# A nanobody against a DUF3768 protein from Pararhizobium mangrovi

The target was a DUF3768 domain-containing protein from Pararhizobium mangrovi, and the binder was a 117-residue nanobody (VHH).

Target sequence: MTGNGKDTALGDRDRDPRRAAVRRLNDGLRQTFEGGDILMTPAVRSLPIPEMKDLLVAVQRFDAFTEQNDPHGEHDFGSIEQGGATYFWKIDCYDRDRVFASPDPADPSVTARVMTVMRADEY

Starting nanobody: QVQLQESGGGLVQAGGSLRLSCKASGISIDDALNTWYRQAPGKERELVALIMADGGAATVDSVKGRFTISRDNVQNTVYLEMNNLKPEDTAVYYCNAYDLDTGEEYWGQGTQVTVSS

Computed backbone of the complex, before any changes:
């Protein structure tokens, strides 16, 4: 009985339904490449196919979120070390016309979700 | 023996659409990383789009929102749907399969796409 009481005392921030919905949509796009667009920058596009495959799999399986690197818990950015280089992946949420930020990133019907995979020096 | 056969290229006006097909034999596309490349005259071959063995797909910035890669595992075929075509999309388009089991890489012979202004 006692262990669950402490977990349920976490603040609204950790259980914010909007942030949790954004996190789930971002995770879905990152893990499956479905629900949005995946873009690659020139350095990533230039990788030999085996290295590009390894990088994209590492992005799909990324789980190294911390309070420092993911302070809002939305799972929208991460860093991967591979082959002596640092790569970033980043998810941006736009409106459907991709002119402005999404009016509600928790609502896929009004959001164009885009993940970009890049070498760190291209960020 | 593994073969990749591209089709669906042709001449189209700017703003038009084409769907390229890459029919594979001798390899199952769901065991491979499948990629579309293109090469314009005098340029290096460049990546356009890829689809992972698990079905995850990605494209390059220059074709974002215009090109979609997909596949049909029953037909053993990978597709590139190309919309809002521009003259700069003119190139020979090649499909590539990277067999995840053997590590072997296979290329098709290419299909020409020409976009007139």
């Amino acid at each position: 009985m006692t262990g669950n009481g402490k977990d349920t005392a976490l603040g609204d921030r950790d259980r914010d339904p909007r942030r949790a919905a954004v996190r789930r949509l971002n995770d879905g796009l990152r893990q499956t490449f479905e629900g949005g667009d995946i873009l690659m920058t020139p350095a990533v596009r230039s990788l030999p196919i085996p290295e590009m495959k390894d990088l994209l799999v590492a992005v799909q399986r990324f789980d190294a979120f911390t309070e420092q690197n993911d302070p809002h818990g939305e799972h929208d950015f991460g860093s991967i070390e591979q082959g002596g280089a640092t790569y970033f992946w980043k998810i941006d949420c736009y409106d459907r016309d991709r002119v402005f930020a999404s009016p509600d990133p928790a609502d896929p019907s009004v959001t164009a979700r885009v993940m970009t995979v890049m070498r760190a020096d291209e960020y | 023996q593994v073969q990749l056969q591209e089709s669906g290229g042709g001449l189209v006006q700017a703003g038009g659409s084409l769907r390229l097909s890459c029919k594979a034999s001798g390899i199952s596309i769901d065991d491979a990383l499948n990629t579309w490349y293109r090469q314009a005259p005098g340029k290096e071959r460049e990546l356009v789009a890829l689809i992972m063995a698990d079905g995850g797909a990605a494209t390059v910035d220059s074709v974002k929102g215009r090109f979609t890669i997909s596949r049909d595992n029953v037909q053993n075929t990978v597709y590139l749907e190309m919309n809002n075509l521009k003259p700069e999309d003119t190139a020979v388009y090649y499909c590539n399969a990277y067999d995840l089991d053997t590590g072997e890489e296979y290329w098709g012979q290419g299909t020409q796409v020409t976009v007139s202004s």

The site on the target combined a short strand, Asp37 to Met40, with a helical surface bearing Arg45, Ile49, Pro50, Met52, Lys53, Leu56, Val57 and Gln60. Phe33 lay in a nearby loop. Nothing was measured in a lab: every structure and outcome here was computed.

Residues were numbered sequentially along each chain, without an antibody numbering scheme, and all mutations were in the binder. Each candidate was made from and compared with the baseline, the best design up to that point.

## CDR2 and CDR3 beside the helical surface

Under L50V, predicted affinity for the target held steady. The binder's Leu50, in CDR2, had rested against the target's Met40, Met52 and Leu56, whereas the shorter valine reached only Met40. Leucine's extra reach into this hydrophobic patch apparently counted for little. The baseline kept Leu50.

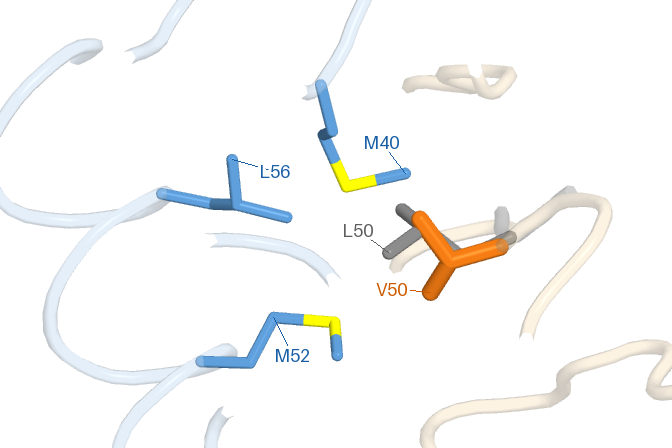
L50V near the target's Met40, Met52 and Leu56, with the old side chain in gray, the new one in orange and target residues in blue. In every panel, a dashed line is a polar contact in that particular model; a bond that most other predictions lack is treated as absent in the text.

Introduced into the baseline, D54S produced a loss in predicted binding. Asp54 in CDR2 had formed a hydrogen bond with the target's Gln60, which serine only grazed, and the binder's Leu47 also lost its contact with the target's Arg45. A carboxylate is a good acceptor for a glutamine amide, and serine was probably too short to replace it from this position. Asp54 stayed.

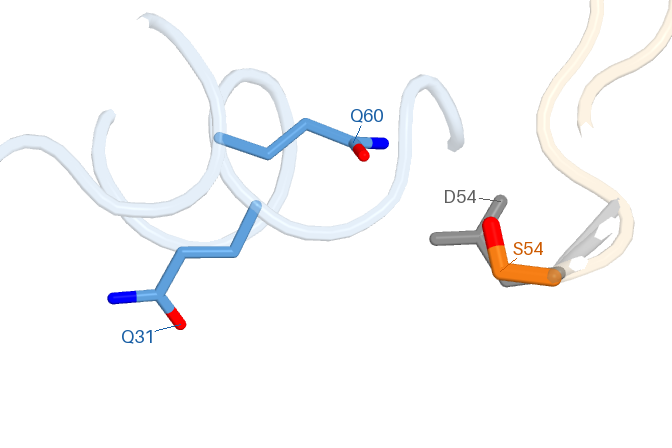
D54S with the target's Gln31 and Gln60.

With L50M swapped in, the nanobody ended up a weaker predicted binder. Methionine kept only the target's Met52 among leucine's partners. The binder's Leu47 also came off the target's Met40, and Asp54 lost its hydrogen bond to the target's Gln60. Since valine had given up contacts here at no cost, the likelier problem was that a longer, unbranched chain disturbed its neighbors. The mutation was dropped.

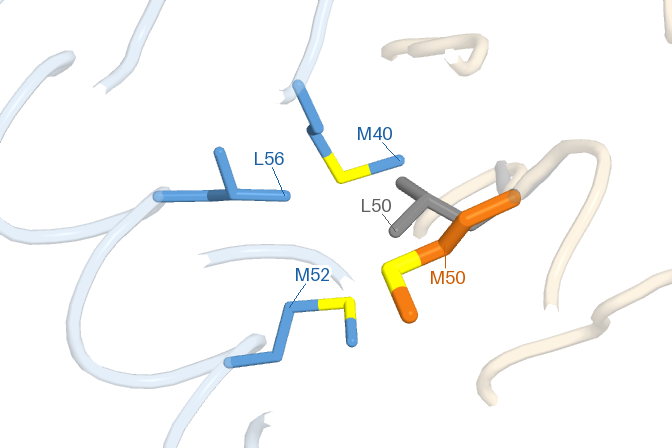
L50M with the target's Met40, Met52 and Leu56.

Under E105N, the computed affinity moved downward. Glu105 in CDR3 had only brushed the target's Ile49, yet with a neutral asparagine there the binder could not be placed reliably on the target. So faint a contact did not explain the loss. Glu105 was retained.

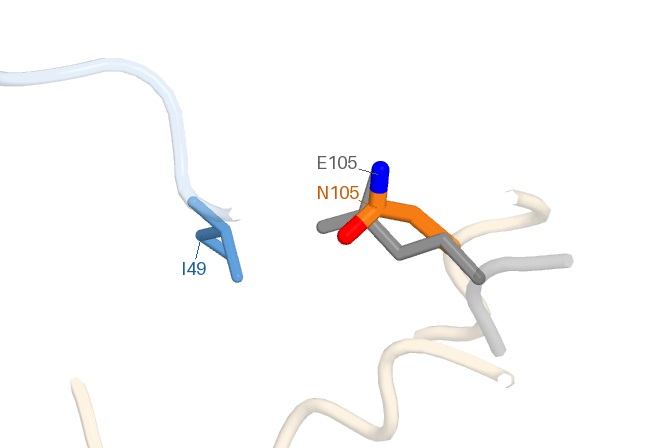
E105N beside the target's Ile49.

## The CDR2 turn and the target strand

For variant A58G, predicted affinity was far lower than the baseline's. The methyl group of the binder's Ala58 had nestled against Ile38 and Met40 on the target strand, and without it no dependable binding mode emerged. Glycine removes a nonpolar contact and makes the backbone more flexible. Either could have mattered next to the binder's Thr59, whose backbone was hydrogen-bonded to that same strand. Ala58 stayed.

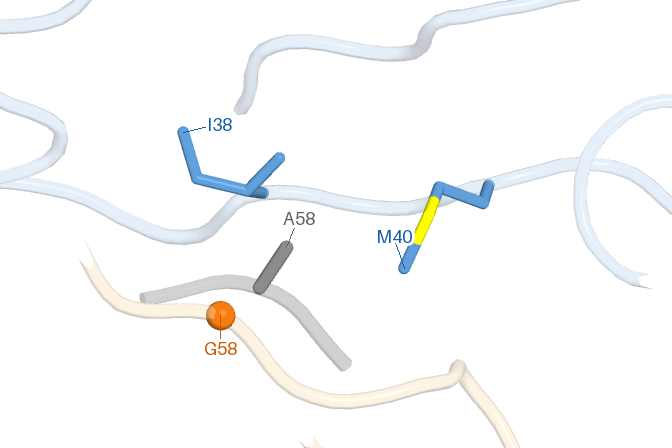
A58G against the target's Ile38 and Met40.

In terms of predicted binding, M52L + A53V + D54N + A57R was a large step backward. In this stretch of CDR2, Met52 had lain against the target's Phe33, Leu56 and Val57, and Asp54 had bonded to its Gln60. The binder's Ala53 had no steady partner, and Ala57 just skimmed the target's Phe33 and Ile38. The candidate had no trustworthy placement. Reshaping the methionine, neutralizing the aspartate or adding bulk at either alanine could each have contributed, and none was isolated. The set was discarded.

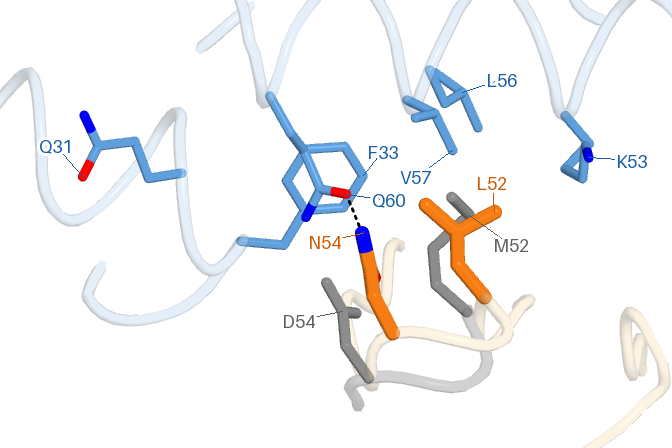
M52L + D54N with the target's Gln31, Phe33, Lys53, Leu56, Val57 and Gln60.

Under G56R, predicted affinity went down sharply. Gly56 in the CDR2 turn had sat just within reach of the target's Thr32 and Phe33, and the arginine variant did not settle into a credible complex. A long, charged side chain probably could not be accommodated so close to that part of the target. The baseline was unchanged.

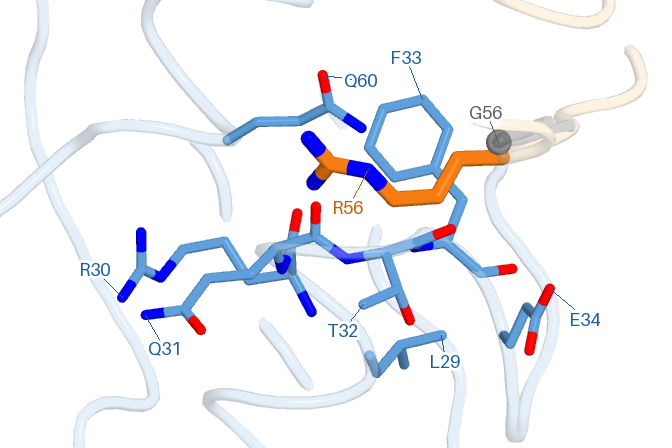
G56R laid onto the earlier design's pose, with the target's Thr32, Phe33, Gln60 and neighboring residues.

Introduced into the baseline, T59S produced a large gain in predicted binding. Threonine and serine at this CDR2 position both made backbone-to-backbone hydrogen bonds with the target's Ile38 and Met40, as paired strands do in a sheet. The only other change was that the binder's Leu47 lost contact with the target's Met40. The contacts did not explain why removing a methyl group helped so much. T59S was carried forward into a new baseline.

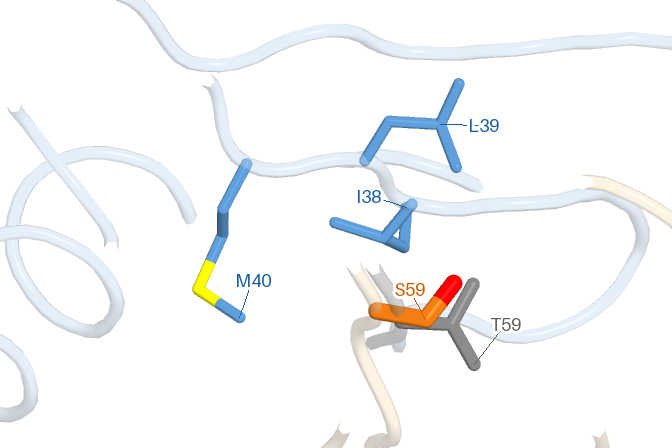
T59S along the target's Ile38, Leu39 and Met40.

With A58F swapped in, the nanobody was predicted to bind about as well as the baseline. Phenylalanine kept alanine's contacts with the target's Ile38 and Met40 and extended to its Phe33. Elsewhere, the binder's Asp61, Lys64 and Asn96 picked up the target's Leu39, Asp37 and Ile49, respectively. In exchange, the binder's Leu33, Leu47 and Leu50 let go of the target's Ile49, Arg45 and Met40, respectively. There was evidently room for a ring, but the gains and losses seemed to cancel. Ala58 was kept.

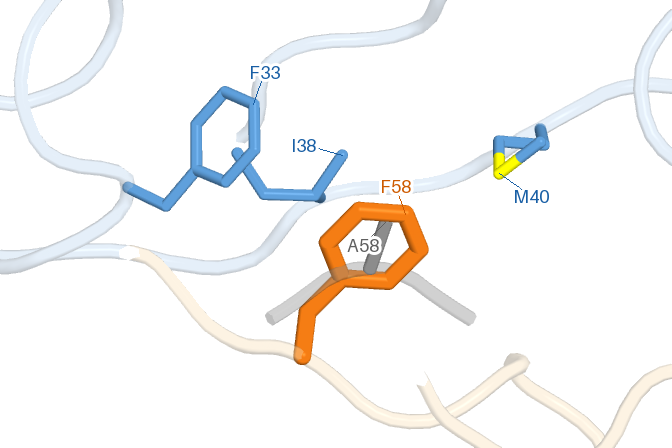
A58F with the target's Phe33, Ile38 and Met40.

Under T35F + L50W + D54L + A58V, the computed affinity moved far downward. In the baseline, Thr35 in CDR1 had touched the target's Ile49, Leu50 and Ala58 had covered hydrophobic residues around the target's Met40, and Asp54 had bonded to its Gln60. No reliable complex was obtained for the candidate. The new aromatic rings may have crowded the interface, and leucine could not supply the aspartate's hydrogen bond, but the effects could not be separated. None of these mutations was kept.

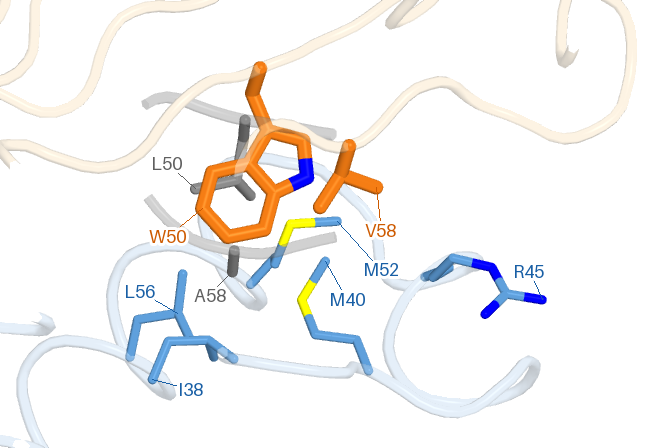
L50W + A58V with the target's Ile38, Met40, Arg45, Met52 and Leu56.

For variant G56S, predicted affinity was higher than the baseline's. Where glycine had hardly reached the target, serine leaned on its Phe33 and formed a hydrogen bond with its Gln60. The binder's Asp54 gave up its own bond to that glutamine, and the binder's Met52 traded the target's Phe33 for Lys53. In the framework, Asp61 gained a contact with the target's Leu39 and a backbone hydrogen bond with its Met40, while Lys64 lost touch with Leu39.

A small hydroxyl side chain seemed to fit where arginine had not, and the longer strand pairing may also have helped. G56S joined T59S in the baseline.

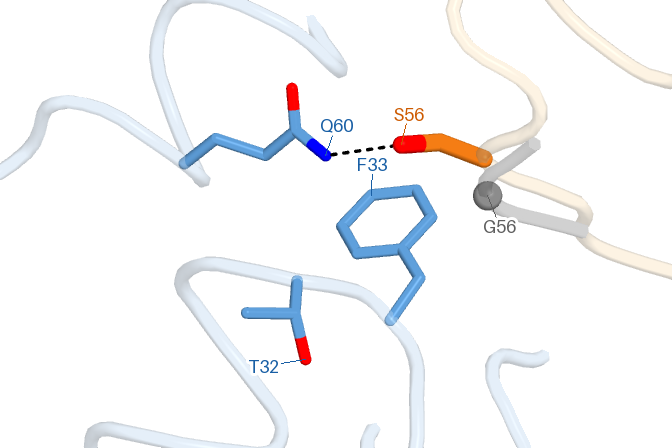
G56S with the target's Thr32, Phe33 and Gln60.

## CDR1 and CDR2 around the target's Lys53 and Gln60

In terms of predicted binding, M52W was a major step backward from the baseline. The binder's Met52 had been lying across the target's Lys53, Leu56 and Val57, and the tryptophan variant could not be docked with any certainty. Methionine can bend to follow a helix surface, whereas a broad, rigid indole probably did not fit the space. The methionine stayed.

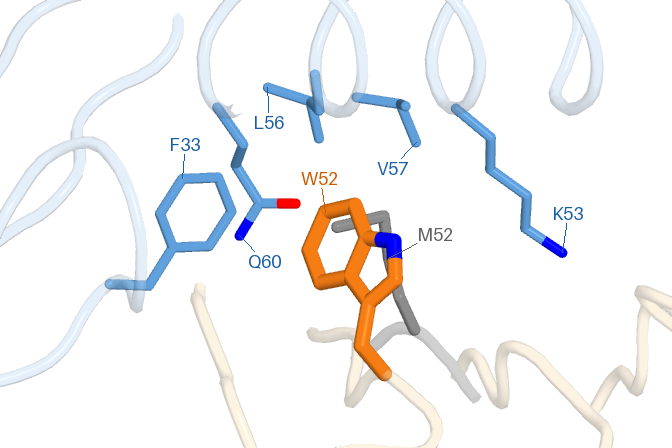
M52W with the target's Phe33, Lys53, Leu56, Val57 and Gln60.

Under S56R, predicted affinity went down steeply. The mutation removed the serine that had touched the target's Phe33 and bonded to its Gln60, and no convincing complex remained. Arginine had now fared badly in place of both glycine and serine, which pointed to its size or charge as the cause, beyond the loss of a hydroxyl. Ser56 was retained.

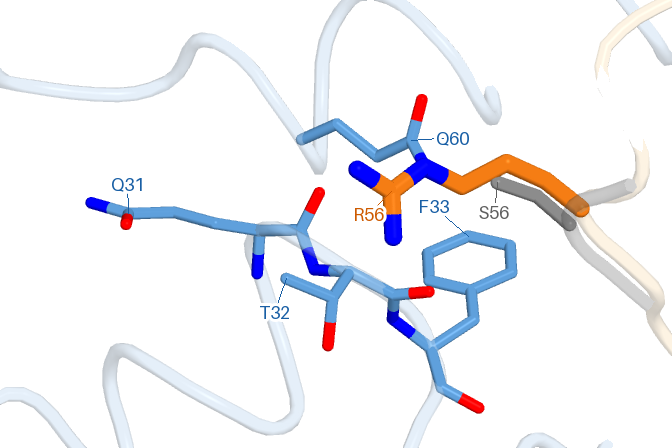
S56R laid onto the earlier design's pose, with the target's Gln31, Thr32, Phe33 and Gln60.

Introduced into the baseline, L33M + M52D + S59Y + Y98L produced a large loss in predicted binding. Leu33 in CDR1 had contacted the target's Ile49 and Lys53, and Tyr98 in CDR3 its Ile49 and Pro50. The binder's Met52 had covered the helix while Ser59 paired with the strand. With all of these changed, the binder's position was left unresolved. Putting a charged aspartate against the target's Leu56 and Val57 was one plausible cause, though it was never tested alone. The set was dropped.

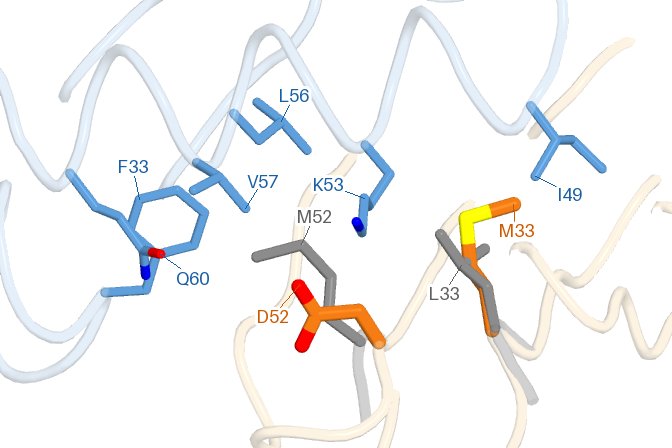
M52D + L33M laid onto the earlier design's pose, with the target's Phe33, Ile49, Lys53, Leu56, Val57 and Gln60.

With I29V + L33I + A53E + S59T swapped in, the nanobody ended up a stronger predicted binder. In CDR1, position 29 had no steady target contact before or after, and Ile33 kept leucine's contacts with the target's Ile49 and Lys53. In CDR2, Glu53 formed a salt bridge with the target's Lys53, where alanine had had no regular partner. Thr59 preserved the backbone bonds to the target's Ile38 and Met40, and the binder's Leu50 lost contact with the target's Leu56.

The new charge pair was the most visible explanation, but no candidate isolated it. The gain also came with a reversal of the earlier T59S, so serine was not required in this setting. All four mutations entered the baseline.

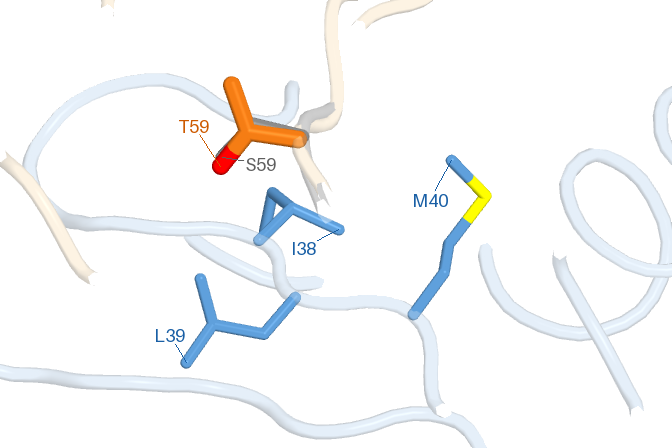
S59T along the target's Ile38, Leu39 and Met40.

## CDR3 and its neighbors near the target's Ile49

Under N96L, the computed affinity did not move appreciably. Asn96 in CDR3 had made only glancing contact with the target's Ile49, and leucine did the same. A more hydrophobic side chain presumably gained nothing because it came no closer. Asn96 stayed.

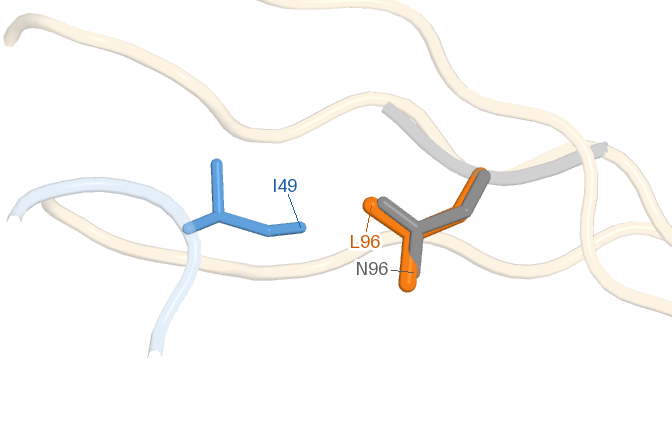
N96L beside the target's Ile49.

For variant I33L + L50M + A58S + L100W, predicted affinity was far lower than the baseline's. The binder adopted a different pose. Leu100 in CDR3 had only skimmed the target's Lys53, but Trp100 lay against its Thr32, Phe33, Leu56 and Gln60, with a backbone hydrogen bond to Gln60. The binder's position 58 left the target's Ile38 and Met40 for Ile49, and its position 33 kept Lys53 but lost Ile49. The binder's Met50 reached the target's Ile49 and Lys53 as well as its Met52.

The tryptophan's broad contacts thus belonged to a less favorable arrangement. L50M had already hurt on its own, but its share of this loss was unknown. The set was discarded.

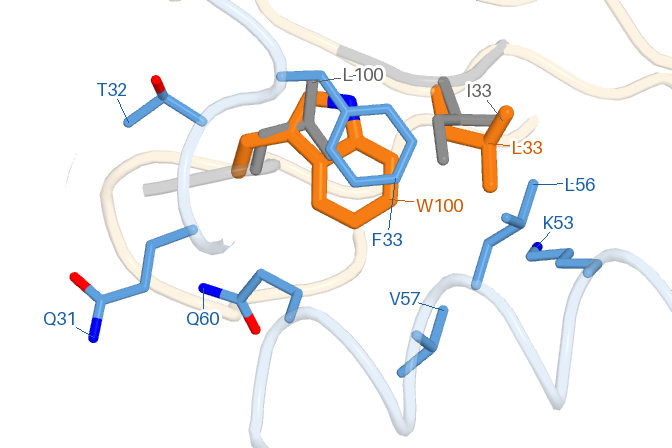
L100W + I33L with the old binder laid onto the new pose, showing the target's Thr32, Phe33, Lys53, Leu56, Gln60 and neighboring residues.

In terms of predicted binding, Y98V was a step backward from the baseline. The binder's Tyr98 had spanned the target's Ile49 and Pro50, while valine reached only Ile49. Aromatic rings stack well against proline, and losing that contact was the likely cost. A new contact between the binder's Glu46 and the target's Arg45 did not make up for it. Tyr98 was kept.

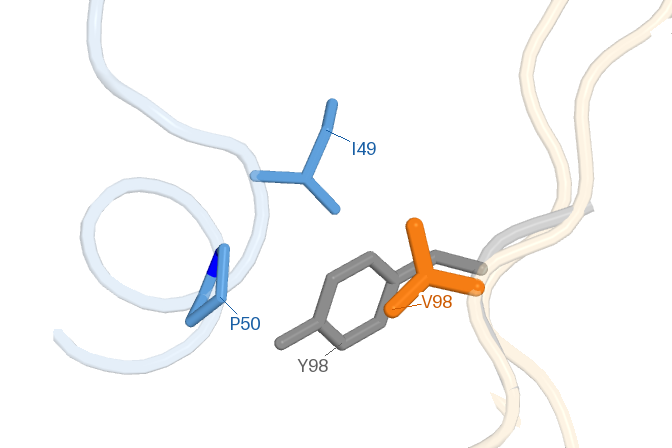
Y98V with the target's Ile49 and Pro50.

## The whole interface

The best design overall differed from the start by I29V + L33I + A53E + G56S, with position 59 back at threonine. It was predicted to bind far better than the starting nanobody, and its interface was modelled with confidence.

Final nanobody: QVQLQESGGGLVQAGGSLRLSCKASGISVDDAINTWYRQAPGKERELVALIMEDGSAATVDSVKGRFTISRDNVQNTVYLEMNNLKPEDTAVYYCNAYDLDTGEEYWGQGTQVTVSS

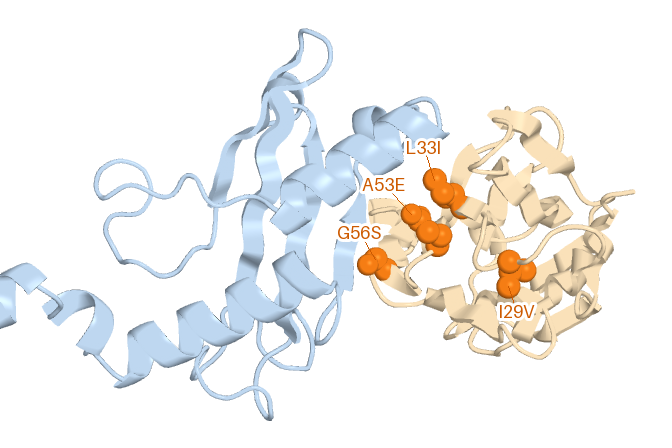
The whole final complex, with the target in pale blue, the binder in pale orange and the side chains that differ from the start as orange spheres.

The predictions favored a binder that paired with the target's strand and covered the adjoining helical surface. On the strand, the binder's position 59 bonded through its backbone to the target's Ile38 and Met40, with either serine or threonine, and Asp61 extended the pairing. The binder's position 58 needed a nonpolar side chain, for which alanine was enough and phenylalanine no better.

On the helical side, they favored methionine at the binder's position 52, over the target's Lys53, Leu56 and Val57, and leucine or valine at its position 50. The binder's Ile33 and the ring of Tyr98 covered the target's Ile49, with the tyrosine also reaching Pro50. In the framework, Leu47 met the target's Met52 and Val60 met its Arg45.

Among polar contacts, the predictions favored a hydrogen-bond partner for the target's Gln60, best supplied by a small serine at the binder's position 56. The best design also set the acidic Glu53 and Glu46 against the target's Lys53 and Arg45, although neither salt bridge was tested alone.

In the binder, the predictions argued most strongly against arginine at 56, tryptophan at 52 and glycine at 58. They also disfavored methionine at 50, serine at 54, valine at 98 and asparagine at 105. Added bulk gave no predicted gain by itself, and side chains that kept the strand pairing and helix coverage in place fared best.